User: What surface of D-aminoacyl-tRNA deacylase from Smittium does this nanobody cover?

Target: MRGILQKVNYAKVLENESTVLEIKEGVCVFVGISEKDVEKDVEYIAKKILGVRVFDHDSTSWKKSVFDCKKEVLCVPQVELLKEIKVGDQPEIPSPMAKGKAKNLYEKLIEKLSKLYDPTKVFSCEFGAKSDISMSNDGPVTIFLESQKATIIG

Starting nanobody: QVQLQESGGGLVQAGGSLRLSCAASGRTDSIKDMGWFRQAPGKEREFVAAIDWSSGIAYDADSVKGRFAISRDNAKNTVYLQMNSLKPEDTAVYYCAAQESGYGRFRPESFDYWGQGTQVTVSS

Here is the predicted structure of the unmutated complex.
Amino acid sequence: MRGILQKVNYAKVLENESTVLEIKEGVCVFVGISEKDVEKDVEYIAKKILGVRVFDHDSTSWKKSVFDCKKEVLCVPQVELLKEIKVGDQPEIPSPMAKGKAKNLYEKLIEKLSKLYDPTKVFSCEFGAKSDISMSNDGPVTIFLESQKATIIG
Amino acid sequence: QVQLQESGGGLVQAGGSLRLSCAASGRTDSIKDMGWFRQAPGKEREFVAAIDWSSGIAYDADSVKGRFAISRDNAKNTVYLQMNSLKPEDTAVYYCAAQESGYGRFRPESFDYWGQGTQVTVSS
């Protein structure tokens, strides 16, 4: 499972130029679910989203997590994180997950985040919906998350 | 369309208990979450508890943890809020709510359907 975690002053989801969802300070995470992902990958990524230290504390940079700071989390399902660039600059998903299975695992990620953290501070875009995202990256700070790489190493 | 009907509100002494019920009718097959919000006078509507309709996983606000329990009866399309060890601070209008899918897990703005509300008053 892959994630792009961005530290934000705010993130907004728009529909017809109207804001339908907004978080303030926190993290916005784009999540891609690969063919081989299982619930253990969900658990790993959920814990990393909440635990990665990208917030400052006193004069120390990157000391605290979103969990420690009690800030908000927006997850955005992003299948393009799985795409590889082919001949002719065509992005393709080489091994797409079975229909509906990716949605199920994504929903389990949101469930896990909501159980581990304050459920009123966990937000998600709808899986498979087109999303218009506006955000202010604070830093910028952008962190790549990958459960499959960590599983291989560990 | 989904219609929500609440029942079980009333007046209770501090330390007492109440059980709220919410029956859902209409096109209930698309419900993702059902739950309870409350609004005290002069305050914003706040999350109390919700249950994922398909998995049965329950969520509750820190302010009610260990005192309130949400449960469901899928055969009757009904959720229950068991409220124990009630405090004067729990005095509010309690709203049943349901969401189909989409944004924001437990913000009031993410919920598509609302009941009329039921008054809960806890006297000291």

Expert: It covers part of a helix and the neighbouring strands and loops. Nanobody CDR2 meets the helix around target Ser114 and Lys115, while CDR3 reaches target Val20, Leu21, Glu72 and Phe123. Numbering is sequential along each chain, with no antibody scheme. All structures and binding effects here are computed, not measured.

User: What does mutating the nanobody's isoleucine 57 to glutamate do?

Expert: Predicted binding is reduced. This CDR2 isoleucine only grazes target Glu111 and Lys115, and the candidate has no reliable pose. A negative charge beside Glu111 is probably repelled.

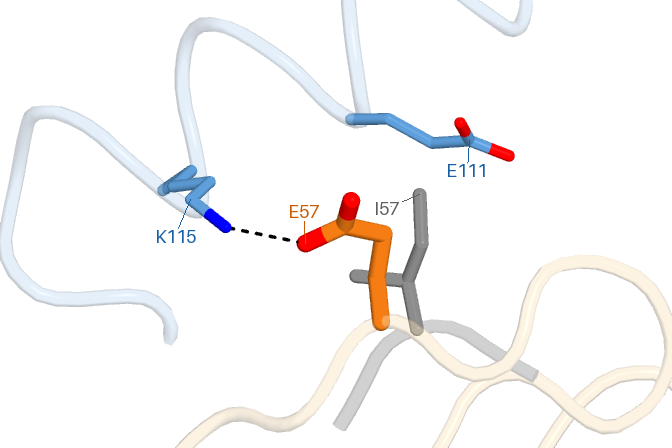
Isoleucine 57 to glutamate near target Glu111 and Lys115, with the old side chain gray, the new one orange and target residues blue. Only one of the repeated predictions is pictured each time, with dashes for its possible hydrogen bonds; the description keeps to bonds found in a majority of the models.

User: And arginine 107 to tyrosine, in CDR3?

Expert: It underperforms badly in silico. The arginine forms a salt bridge with target Glu72, hydrogen-bonds to the Glu22 backbone and rests against Phe123. Tyrosine gives no dependable pose, plausibly because this site favors a long, positive side chain.

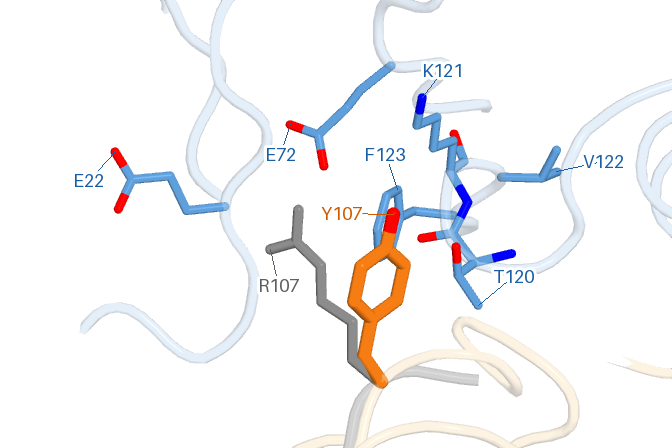
Arginine 107 to tyrosine, overlaid on the earlier pose, with target Glu22, Glu72 and Phe123.

User: Tyrosine 59 to aspartate with glycine 102 to tyrosine?

Expert: The modelled interaction gets much weaker. In CDR2, Tyr59 lies against target Ser114, Lys115 and Pro119, while CDR3's Gly102 skims Ser124 and Cys125. Losing the ring at 59 could matter, but the pose is uncertain and neither mutation is isolated.

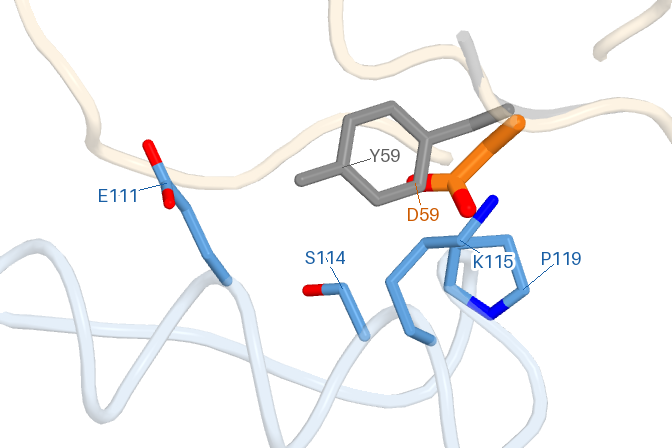
Tyrosine 59 to aspartate, overlaid on the earlier pose, with target Ser114, Lys115 and Pro119.

User: Glycine 102 to asparagine with arginine 107 to glycine?

Expert: Predicted binding is sharply reduced, and no clear pose emerges. Glycine cannot replace the arginine's salt bridge to target Glu72, though the asparagine may also contribute.

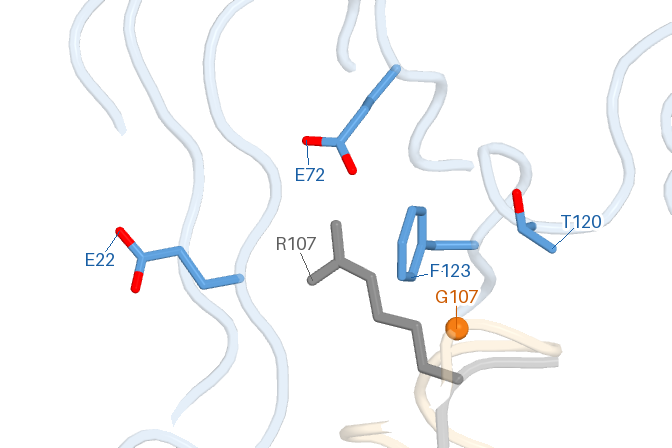
Arginine 107 to glycine, with target Glu22, Glu72 and Phe123.

User: How about isoleucine 57 to valine with serine 101 to asparagine?

Expert: This candidate outperforms the start in silico and becomes the current lead. The shorter Val57 settles against target Glu111, while CDR3 position 101 has no lasting contact before or after. Nanobody Tyr103 gains contact with target Glu126, and nanobody Asp52 no longer sits close to Glu111's like charge. That relief may help, but neither mutation can be credited alone.

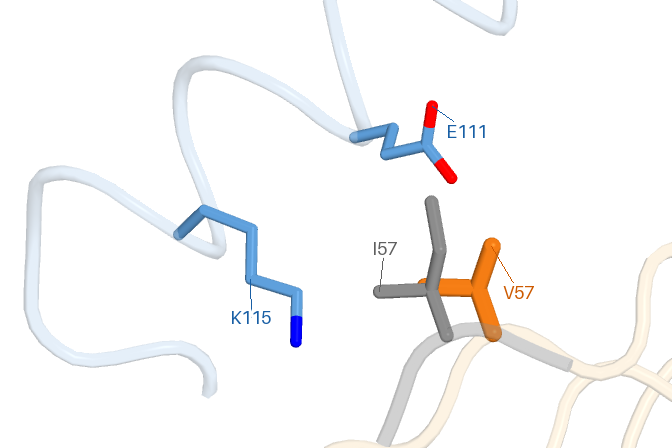
Isoleucine 57 to valine, with target Glu111 and Lys115.

User: From there, serine 55 to leucine?

Expert: The modelled interaction gets weaker. This CDR2 serine has no consistent target contact to lose, and the leucine candidate cannot be placed reliably, so the contacts offer no explanation.

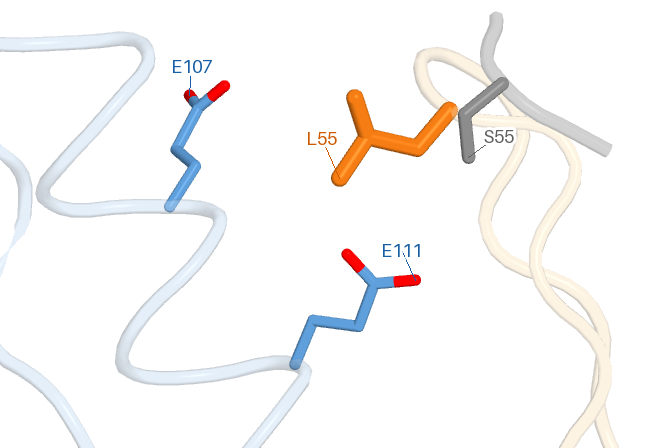
Serine 55 to leucine, with target Glu107 and Glu111.

User: Tyrosine 103 to valine with glycine 104 to methionine?

Expert: This CDR3 pair underperforms in silico. Tyr103 makes a backbone-to-backbone hydrogen bond with target Ser124 and leans on Cys125 and Glu126; valine merely brushes Ser124 and Glu126. Gly104 hardly reaches target Leu21 and Phe123, whereas methionine presses against Ile110 and Glu111. Nanobody Asp62 also approaches the like-charged target Asp118. The new packing apparently fails to offset these costs.

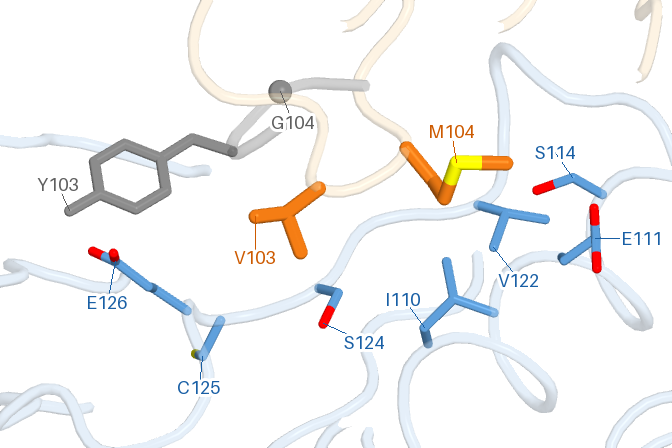
Tyrosine 103 to valine and glycine 104 to methionine, with the old binder overlaid on the new pose, near target Ile110, Glu111, Ser124 and Glu126.

User: What about arginine 107 to glycine alone?

Expert: Predicted binding is greatly reduced, with no trustworthy pose. Removing the side chain that reaches target Glu72, Glu22 and Phe123 is enough for a large loss, without any mutation at 102.

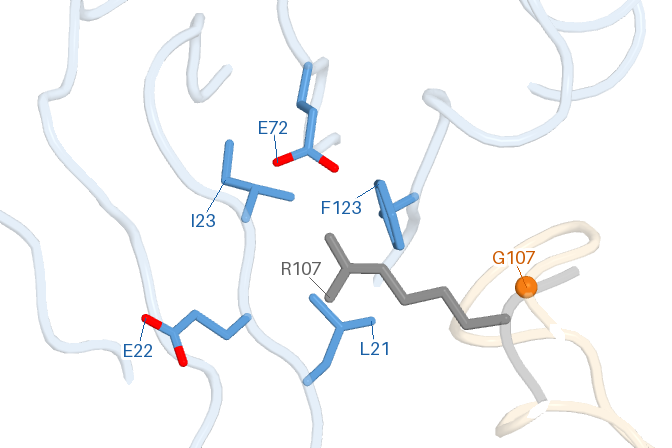
Arginine 107 to glycine, with target Glu22, Glu72 and Phe123.

User: Tyrosine 59 to serine with tyrosine 103 to serine?

Expert: The modelled interaction becomes far weaker, and the pose is unresolved. One ring covers target Ser114 and Lys115, the other Cys125 and Glu126. Serine keeps a hydroxyl but probably offers too little surface at one or both sites.

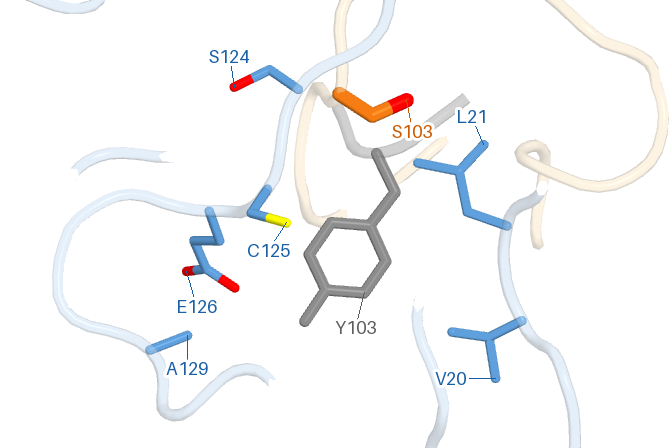
Tyrosine 103 to serine, overlaid on the earlier pose, with target Ser124, Cys125 and Glu126.

User: Alanine 58 to tyrosine with tyrosine 59 to serine?

Expert: It underperforms heavily in silico and finds no reliable pose. In the current lead, Ala58 makes a backbone hydrogen bond to target Lys115, beside Tyr59's packing. Shifting the ring one position along CDR2 may disturb both.

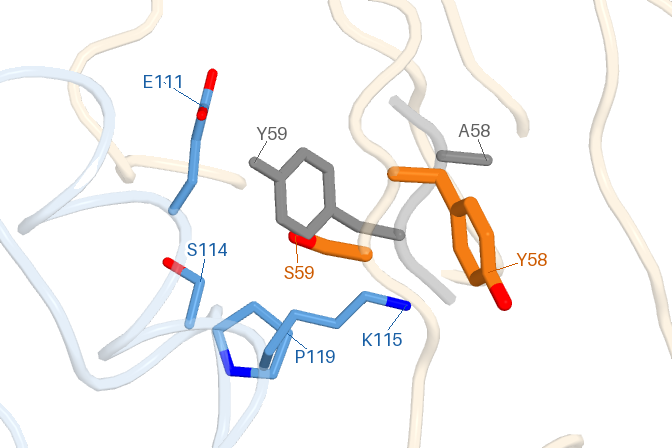
Alanine 58 to tyrosine and tyrosine 59 to serine, with target Ser114, Lys115 and Pro119.

User: Lysine 32 to histidine with tyrosine 103 to isoleucine?

Expert: Predicted binding is much reduced, leaving the pose uncertain. Lys32, in CDR1, has no persistent target contact here. Branched isoleucine may fit poorly where Tyr103 meets target Ser124, Cys125 and Glu126, although the histidine cannot be ruled out.

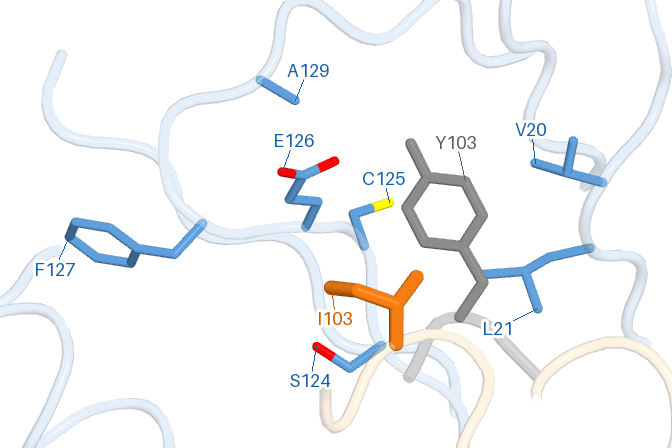
Tyrosine 103 to isoleucine, with target Ser124, Cys125 and Glu126.

User: Arginine 107 to valine?

Expert: The modelled interaction weakens greatly, with no settled pose. Valine is short and uncharged, so it presumably cannot engage target Glu72 or the Glu22 backbone as arginine does.

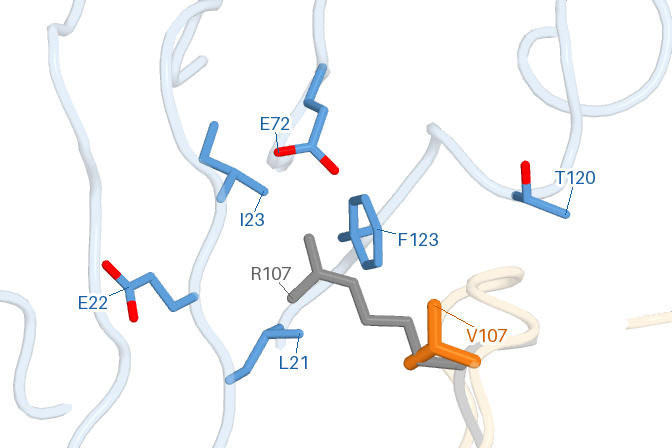
Arginine 107 to valine, overlaid on the earlier pose, with target Glu22, Glu72 and Phe123.

User: And arginine 107 to isoleucine?

Expert: This too underperforms by a wide margin in silico, without a dependable pose. Extra hydrophobic bulk near target Phe123 seems no substitute for a positive charge near Glu72.

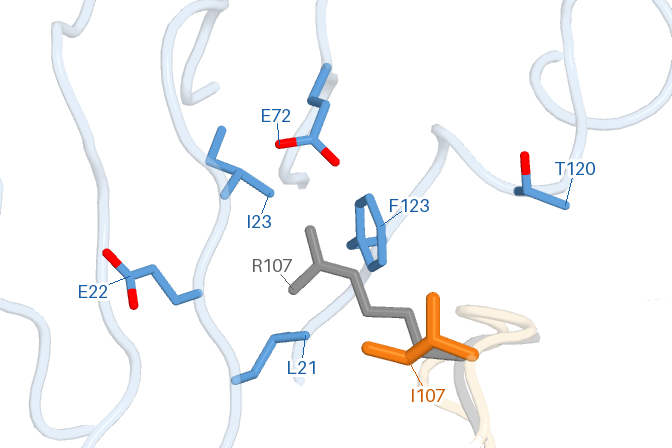
Arginine 107 to isoleucine, overlaid on the earlier pose, with target Glu22, Glu72 and Phe123.

User: Aspartate 52 to serine with glycine 102 to tryptophan?

Expert: Predicted binding is greatly improved, making this the current lead. Neither old residue holds a steady contact. Now Ser52, in CDR2, hydrogen-bonds to target Glu111, while Trp102 lies against target Glu107 and Ile110 and takes over Tyr103's backbone bond with Ser124.

Nanobody Ser55 and Tyr59 also gain hydrogen bonds to Glu111, and Tyr103 gains one to target Glu15. Nanobody Val57 loses its packing against Glu111, as does framework Phe47 against target Thr120. Removing an acid near an acidic helix and adding a broad ring both make chemical sense, but their shares are unknown.

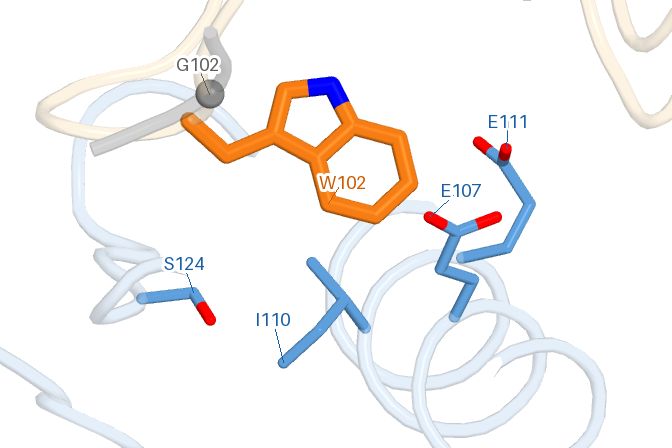
Glycine 102 to tryptophan, with target Glu107, Ile110, Glu111 and Ser124.

User: What does serine 55 to leucine do on this background?

Expert: The modelled interaction gets stronger, and this becomes the current lead. Position 55 trades its hydrogen bond to target Glu111 for packing against Glu107 and Lys108, probably along their carbon chains. Nanobody Ser54 gains a hydrogen bond to Glu107, Val57 shifts from Lys115 to Glu111, and Trp102 adds packing against Ser124, while Arg105 loses packing against Ser114. The same mutation underperforms in silico before Ser52 and Trp102 arrive, so that pair may position the loop to use the leucine.

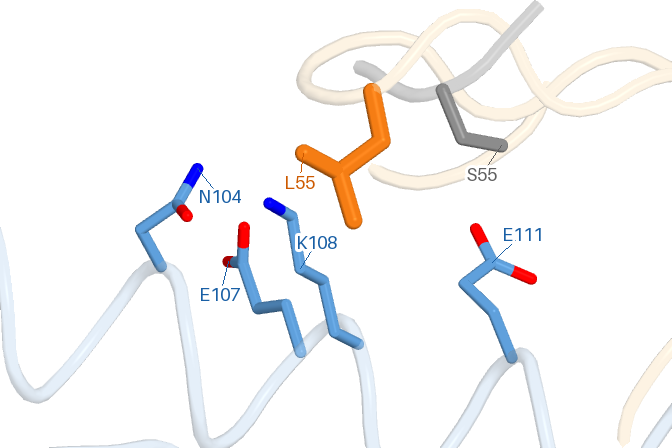
Serine 55 to leucine, with target Glu107, Lys108 and Glu111.

User: Glycine 104 to isoleucine with arginine 107 to tyrosine?

Expert: Predicted binding is steeply reduced, with no clear pose. Gly104 just grazes target Val122 and Phe123. Arg107 still pairs with target Glu72, and now rests on Thr120 and hydrogen-bonds to its backbone. Losing the charge is a likely cause, though isoleucine could also crowd the strand.

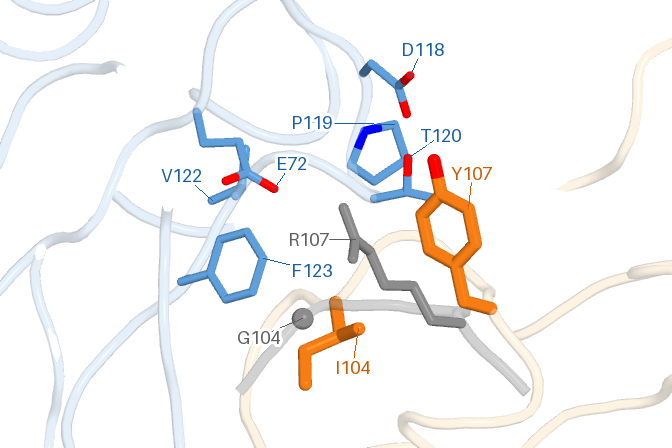
Glycine 104 to isoleucine and arginine 107 to tyrosine, overlaid on the earlier pose, with target Glu72, Thr120, Val122 and Phe123.

User: Serine 54 to glycine with arginine 107 to lysine?

Expert: Predicted binding is essentially unchanged, so the current lead stays. Glycine gives up Ser54's hydrogen bond to target Glu107. Lysine still rests on target Thr120 but lacks the backbone bond and the Glu72 salt bridge, and nanobody Arg105 loses packing against Pro119. A long, positive side chain may therefore matter more than those exact bonds.

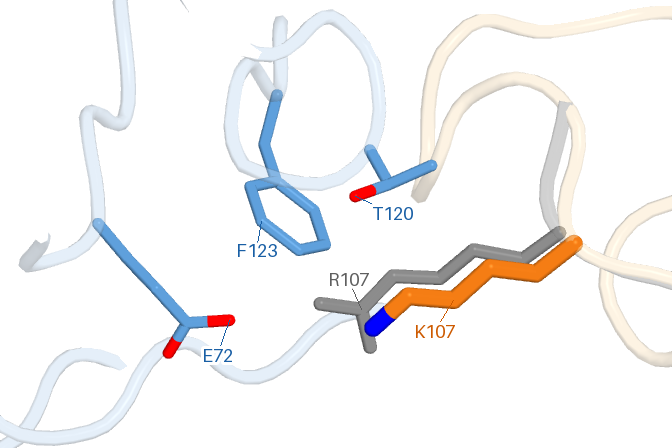
Arginine 107 to lysine, with target Glu72, Thr120 and Phe123.

User: Which design is best overall?

Expert: The one carrying Ser52, Leu55, Val57, Asn101 and Trp102. It far outperforms the start in silico, and its interface is predicted with confidence.

Final nanobody: QVQLQESGGGLVQAGGSLRLSCAASGRTDSIKDMGWFRQAPGKEREFVAAISWSLGVAYDADSVKGRFAISRDNAKNTVYLQMNSLKPEDTAVYYCAAQENWYGRFRPESFDYWGQGTQVTVSS

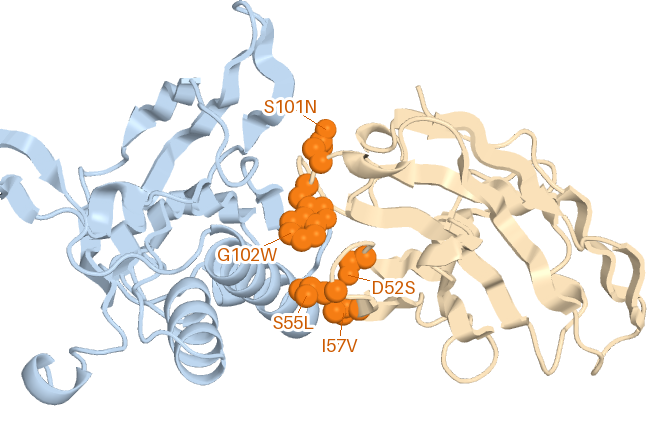
The whole final complex, with the target pale blue, the nanobody pale orange and side chains that differ from the start as orange spheres.

User: So what does this target want from a binder?

Expert: The predictions favor hydrogen-bond donors and positive charges facing its acidic helix. Target Glu111 engages nanobody Ser52, Tyr59 and Arg105, while target Glu107 engages Lys32 and Ser54, the latter apparently dispensable.

They also favor packing along that helix: valine at 57, leucine at 55 once Ser52 and Trp102 are present, and tryptophan at 102, spanning target Ile110 and Ser124. Nanobody Ala58 supplies a backbone bond to target Lys115. Tyrosines at 59 and 103 look worth keeping, the latter finally against target Val20 and Leu21, although both are only ever replaced alongside another mutation. Position 107 favors a long, positive side chain near target Glu72 and Thr120.

The predictions argue against acids near target Glu111, smaller replacements for those two tyrosines, and uncharged residues at nanobody position 107.